Interviewer: A lone tryptophan sits in the largely helical site on our target, a molecular chaperone from Bacilli.

The target sequence is: MKINITKLGLRKKSAEVKTTVGVVEKAQNLQIQLLKSDAVDFTNDDPLAVLETQKKMVQGLLQFMIDIFKLSDKEVEKIKSTLDFTDFQNFMAYVLFRFQGMSDEDWETVTKQQTEESADPKESN

The starting minibinder, 93 residues long, is: SEREAVKYAAELLFKDPEKLLEILKKGVKEKIKEVAEAGDLKRAEAIKKNFEFFKESYKPALKNFKRKGKGDKHSFYILAVIGMEMLQLILSN

How are its mutants judged?

Designer: Structures and binding changes alike come from computer prediction, not experiment. Each mutant is built on, and compared with, the working design, meaning the best so far.

Interviewer: What does Ile78Leu do in the binder's fourth helix?

Designer: The isoleucine rests against target Leu34 and Asp38. With leucine, computed binding goes down sharply. The binder has no reliable placement, so contacts cannot explain why shifting a methyl branch costs so much in this background.

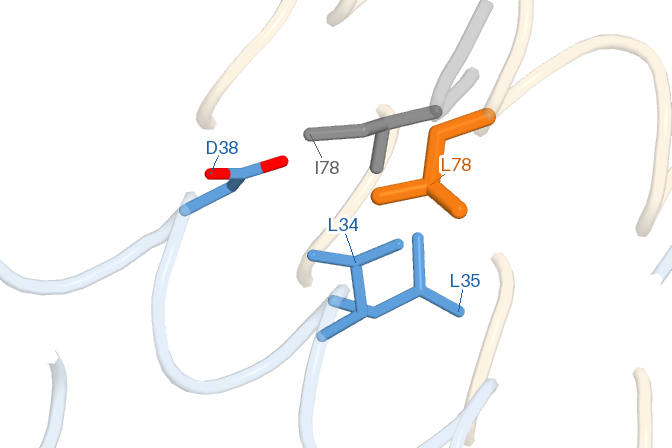
Binder Ile78Leu beside target Leu34, Leu35 and Asp38, with the old side chain gray, the new one orange and target residues blue. The close-ups each come from a single predicted structure, whose polar contacts are dashed; only those that persist from model to model count as bonds in the text.

Interviewer: And Phe54Asn with Ile82Pro?

Designer: Phe54, in binder helix three, has no steady target contact, while Ile82, in helix four, grazes target Leu35. The mutant ranks far worse, and its docking is uncertain. Losing hydrophobic bulk may disturb the binder's fold, but neither mutation is isolated.

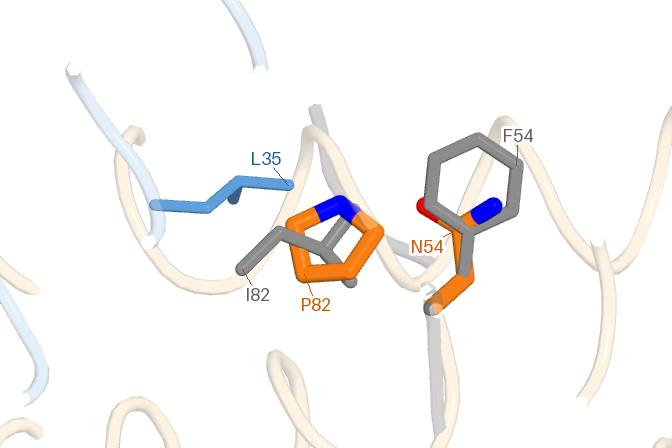
Ile82Pro and Phe54Asn near target Leu35, with the mutant laid onto the earlier pose.

Interviewer: What about Pro60Val in helix three?

Designer: The proline only brushes target Ala39. The predicted effect is strongly positive, and this becomes the working design. Valine settles against target Leu35, probably supplying a hydrophobic partner while restoring the helical backbone hydrogen bond that proline cannot donate.

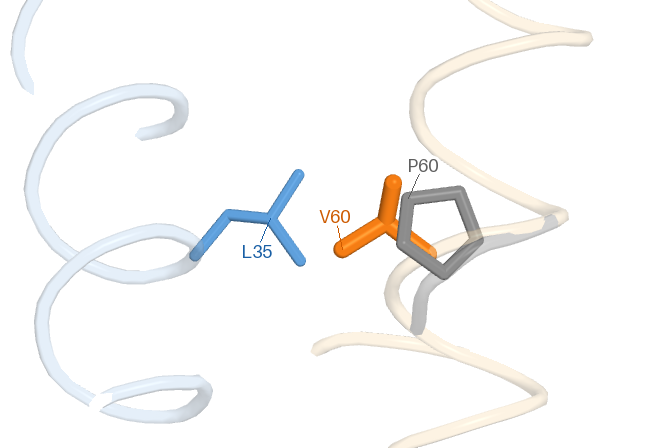
Pro60Val beside target Leu35, with the old binder laid onto the new pose.

Interviewer: How does Phe14Arg with Gln88Gly fare?

Designer: Phe14, in binder helix one, lies against target Gln113 and Gln114; Gln88, in helix four, meets target Met102. The pair is predicted to destabilize the complex greatly. Arginine hydrogen-bonds to target Gln113 and the backbone of Thr109 and Val110, but Met102 loses contact with binder positions 88 and 6. The new bonds apparently cannot repay the lost packing.

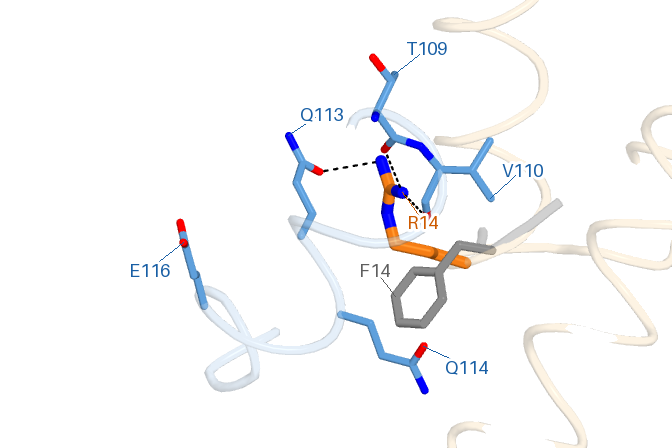
Phe14Arg among target Thr109, Val110, Gln113 and Gln114.

Interviewer: And Phe76Arg with Glu85Asp, both in helix four?

Designer: The phenylalanine covers target Val110 and Gln114; the glutamate hydrogen-bonds to target Gln31 and leans on Gln100. Computed binding goes down steeply. Aspartate hydrogen-bonds to both Gln31 and Gln100, while arginine keeps only Gln114. Uncovering the hydrophobic Val110 may be part of the cost.

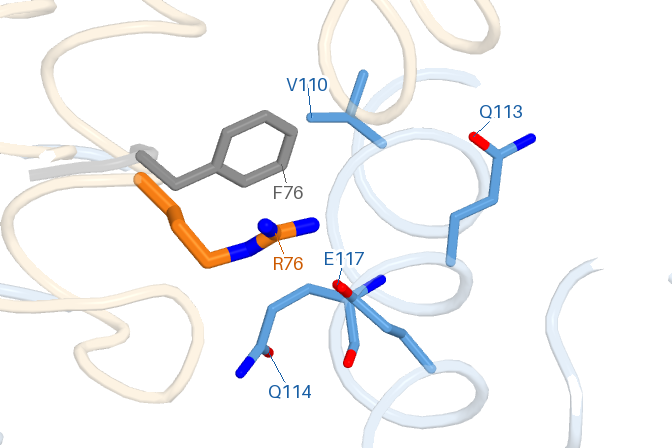
Phe76Arg near target Val110, Gln113, Gln114 and Glu117.

Interviewer: What happens with Glu11Asp and Arg67Lys?

Designer: Glu11, in binder helix one, skims target Gln113, and Arg67, in helix three, hydrogen-bonds to the backbone of target Asp38. This mutant ranks worse. Aspartate stays marginal, while lysine forms a salt bridge with target Asp41 instead. Both charges are preserved, so side-chain reach and shape presumably matter.

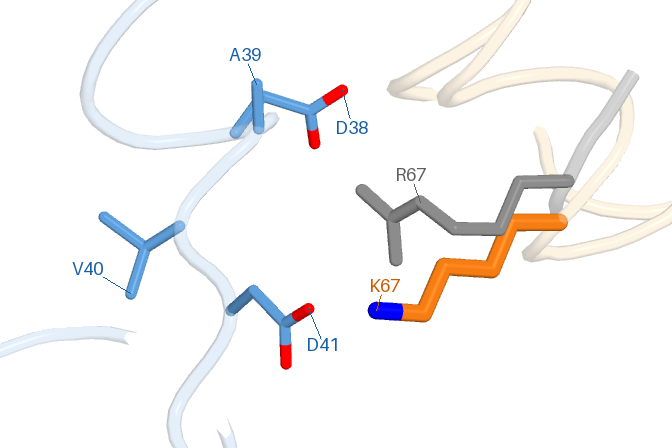
Arg67Lys alongside target Asp38, Ala39, Val40 and Asp41.

Interviewer: What of Ala61Tyr with Phe76Glu?

Designer: The alanine, in helix three, just reaches target Leu35, and the phenylalanine sits on target Val110 and Gln114. The predicted effect is strongly negative, with no dependable binding arrangement. Tyrosine could crowd the interface, or glutamate could put charge against a nonpolar patch.

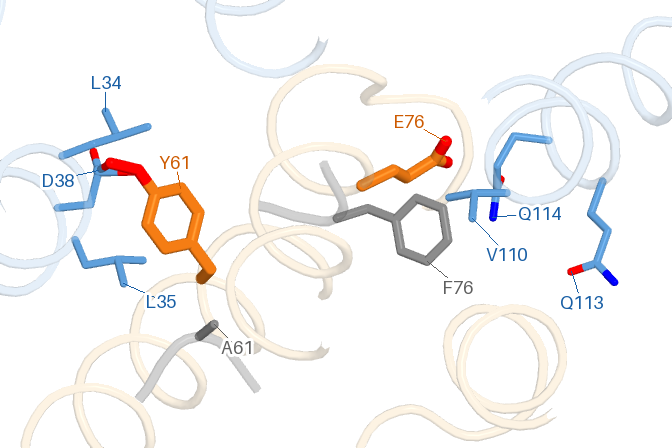
Phe76Glu and Ala61Tyr with target Leu35, Asp38, Val110 and Gln114.

Interviewer: And Val81Ala with Gln88Tyr, in helix four?

Designer: The valine nestles among target Gln31, Ala93, Leu96 and Phe97, and the glutamine touches target Met102. Together the mutations are predicted to be very harmful. Tyrosine retains Met102, but alanine scarcely reaches target Phe97 and Gln100, suggesting an underfilled pocket.

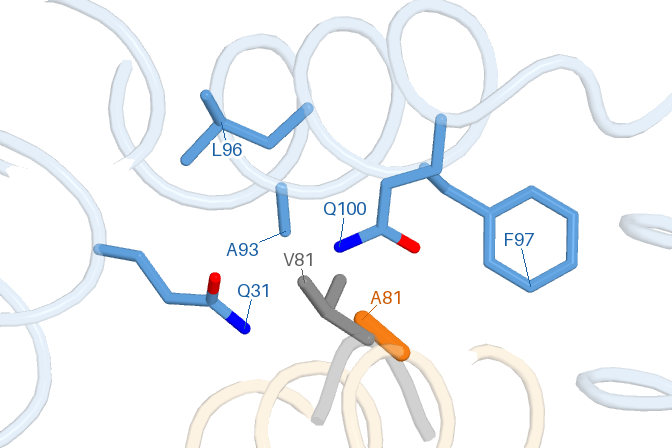
Val81Ala amid target Gln31, Ala93, Leu96, Phe97 and Gln100.

Interviewer: How about Val60Ile together with Ile78Leu?

Designer: Binder Val60 contacts target Leu35, and binder Ile78 now contacts Leu34 and Leu35. The mutant ranks better, so both mutations join the working design. Each new residue keeps the same partners, and the larger isoleucine may cover Leu35 more fully. Since Ile78Leu alone ranks far worse in the starting design, its effect seems to depend on its neighbours.

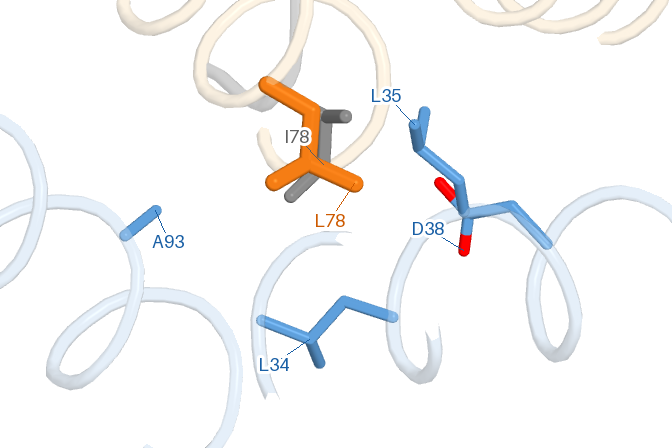
Ile78Leu beside target Leu34, Leu35, Asp38 and Ala93.

Interviewer: What do Phe14Ile and Asp72Arg do?

Designer: The ring lies along target Gln113 and Gln114, and Asp72, in a binder loop, has a backbone hydrogen bond to that same Gln114. Computed binding goes down a long way. Isoleucine keeps both glutamines and adds target Glu117, but arginine holds nothing steadily. Losing the flat ring or the loop's bond may outweigh new contacts at target Asp38.

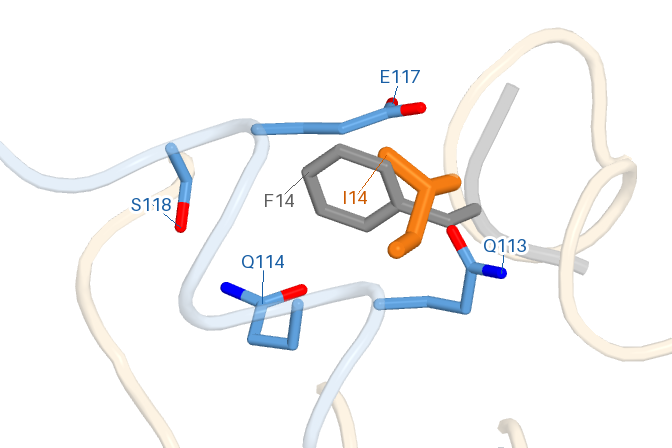
Phe14Ile near target Gln113, Gln114, Glu117 and Ser118.

Interviewer: And Lys73Arg, early in helix four?

Designer: The lysine lightly touches target Asn90 and Gln114. The mutation is predicted to be harmless, ranking about level, and is not kept. Arginine reaches target Lys122 and forms a salt bridge with Glu123, but contacts near a possibly mobile chain end may be worth little.

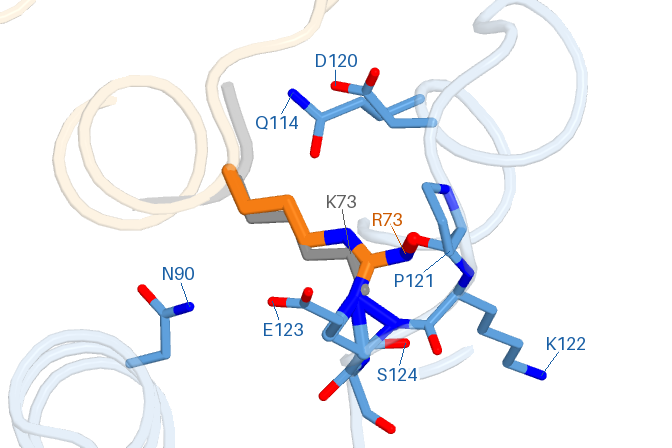
Lys73Arg with target Asn90, Gln114, Lys122 and Glu123.

Interviewer: What about Asn64Glu with Tyr77Ser?

Designer: Asn64, in binder helix three, meets target Asp38 and Ala39. Tyr77, in helix four, lies against the target's tryptophan, Trp107, plus Asn90, Ala93 and Thr111. The mutant ranks far worse and cannot be placed with confidence. Likely causes are losing the broad aromatic surface, bringing negative charge beside Asp38, or both.

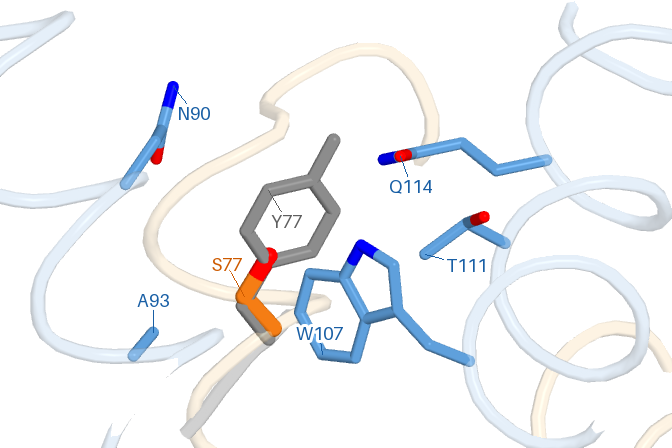
Tyr77Ser among target Asn90, Ala93, Trp107 and Thr111.

Interviewer: How does Met84Trp fare in helix four?

Designer: The methionine fits against target Phe97 and Met102. Tryptophan is predicted to destabilize the complex substantially. It keeps both partners and adds target Val110, but binder Val6 loses Met102. A rigid, bulky ring probably fits less well here than a flexible chain.

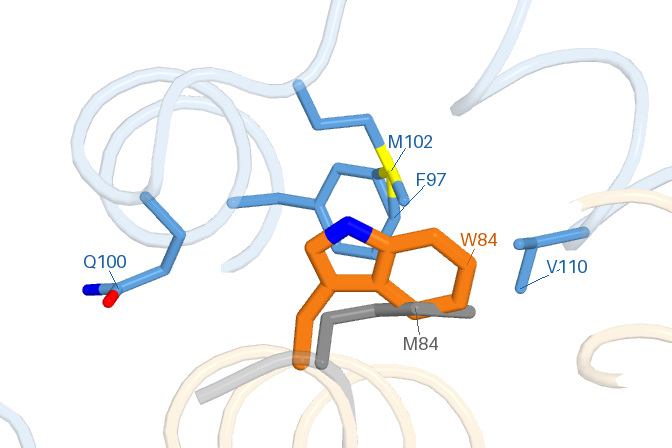
Met84Trp beside target Phe97, Gln100, Met102 and Val110.

Interviewer: And Arg3Lys with Lys73Tyr?

Designer: Arg3, in binder helix one, forms a salt bridge with target Glu105, while binder Lys73 grazes target Asn90 and Gln114. The predicted effect is negative and large. Yet the salt bridge survives and tyrosine rests on Gln114, so the contacts offer no clear explanation.

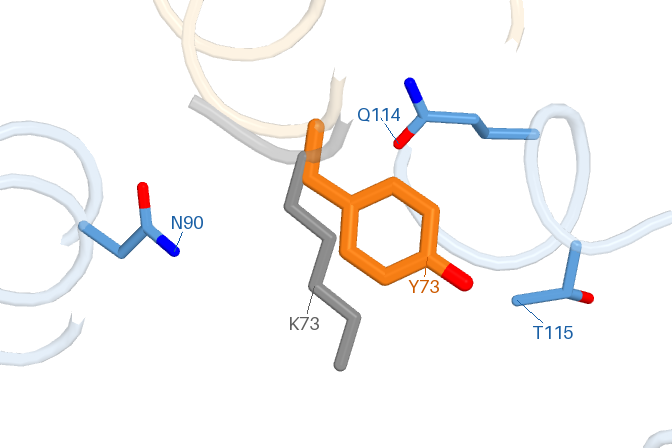
Lys73Tyr near target Asn90, Gln114 and Thr115.

Interviewer: What happens with Ile82Pro and Glu85Gly?

Designer: The isoleucine now presses against target Leu35; the glutamate hydrogen-bonds to target Gln31 and touches Gln100. Computed binding goes up, and the working design takes both mutations. The new residues hardly contact the target, but binder Phe53 gains target Gln28 and Gln31, and binder Phe54 gains Gln100. Proline and glycine usually weaken helices; here, smaller side chains may let helix three approach. That could also explain why Ile82Pro fares differently when paired with Phe54Asn, which removes one of those rings.

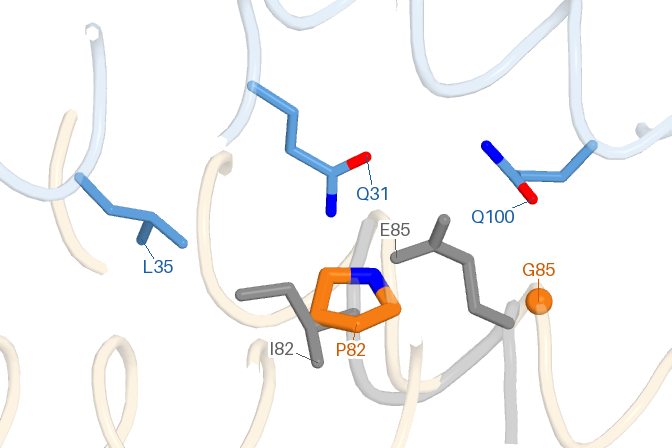
Glu85Gly and Ile82Pro with target Gln31, Leu35 and Gln100.

Interviewer: What of Ser57Lys with Val81Thr?

Designer: The serine, in helix three, brushes target Gln31 and Leu35, and the valine sits against target Leu96, Phe97 and Gln100. The pair is predicted to be very harmful, leaving no trustworthy model of the complex. Threonine may bury a hydroxyl among nonpolar groups, and lysine may lack room.

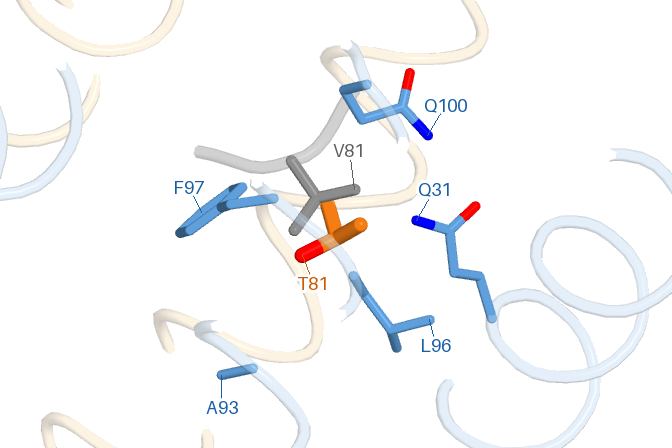
Val81Thr amid target Gln31, Ala93, Leu96, Phe97 and Gln100.

Interviewer: And Leu78Asn?

Designer: The leucine touches target Leu34, Leu35 and Asp38. This mutant ranks worse. Asparagine keeps both leucines, but Asp38 loses packing with it and with binder Lys68. A polar amide is probably a poorer partner for this greasy patch.

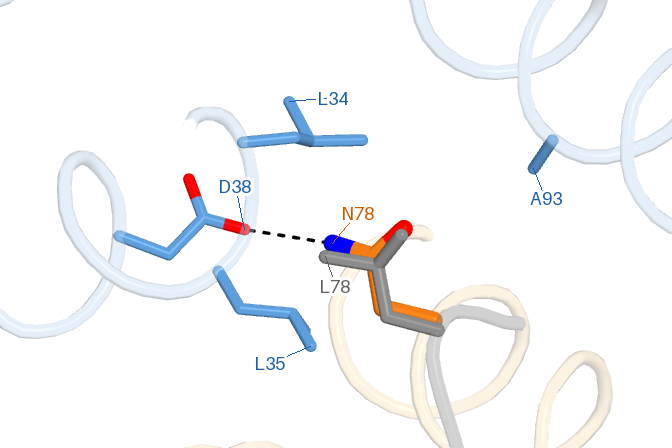
Leu78Asn beside target Leu34, Leu35, Asp38 and Ala93.

Interviewer: Which design comes out best overall?

Designer: The one carrying Pro60Ile, Ile78Leu, Ile82Pro and Glu85Gly. It ranks far better than the start, and its predicted interface is confident.

Its sequence is: SEREAVKYAAELLFKDPEKLLEILKKGVKEKIKEVAEAGDLKRAEAIKKNFEFFKESYKIALKNFKRKGKGDKHSFYLLAVPGMGMLQLILSN

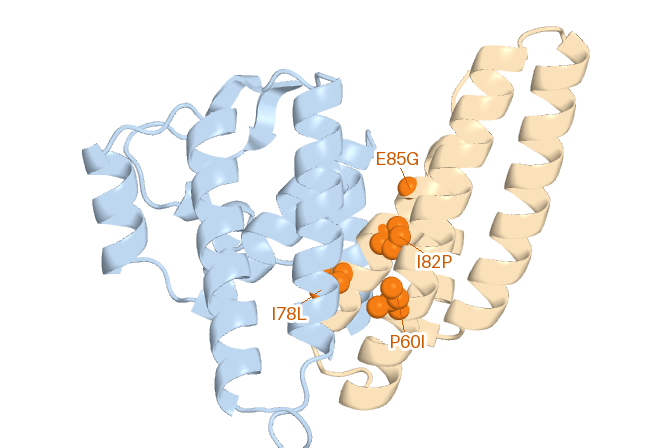
The final complex, with the target pale blue, the binder pale orange and side chains that differ from the start as orange spheres.

Interviewer: So what does this target want from a binder?

Designer: The predictions favor aliphatic side chains at binder positions 60 and 78, covering the target's Leu34 and Leu35 patch. Replacing the proline at 60 is the clearest single gain. They also favor valine at 81 against target Leu96 and Phe97, and flexible methionine at 84 against Phe97 and Met102.

Aromatic rings carry much of the remaining modelled interface: binder Tyr77 on target Trp107, and binder Phe14 and Phe76 along target Gln113 and Gln114. Small residues at binder 82 and 85 are favored together, apparently letting its Phe53 and Phe54 engage. Around target Asp38, binder Asn64, Arg67 and Lys68 offer hydrogen-bond donors and positive charge.

The predictions argue against tryptophan at 84 and asparagine at 78. Less certainly, because those mutations come in pairs, they argue against shrinking position 81, making it polar, or trading the interface rings for charged or smaller side chains. Overall, they favor close, well-matched packing over simply adding contacts.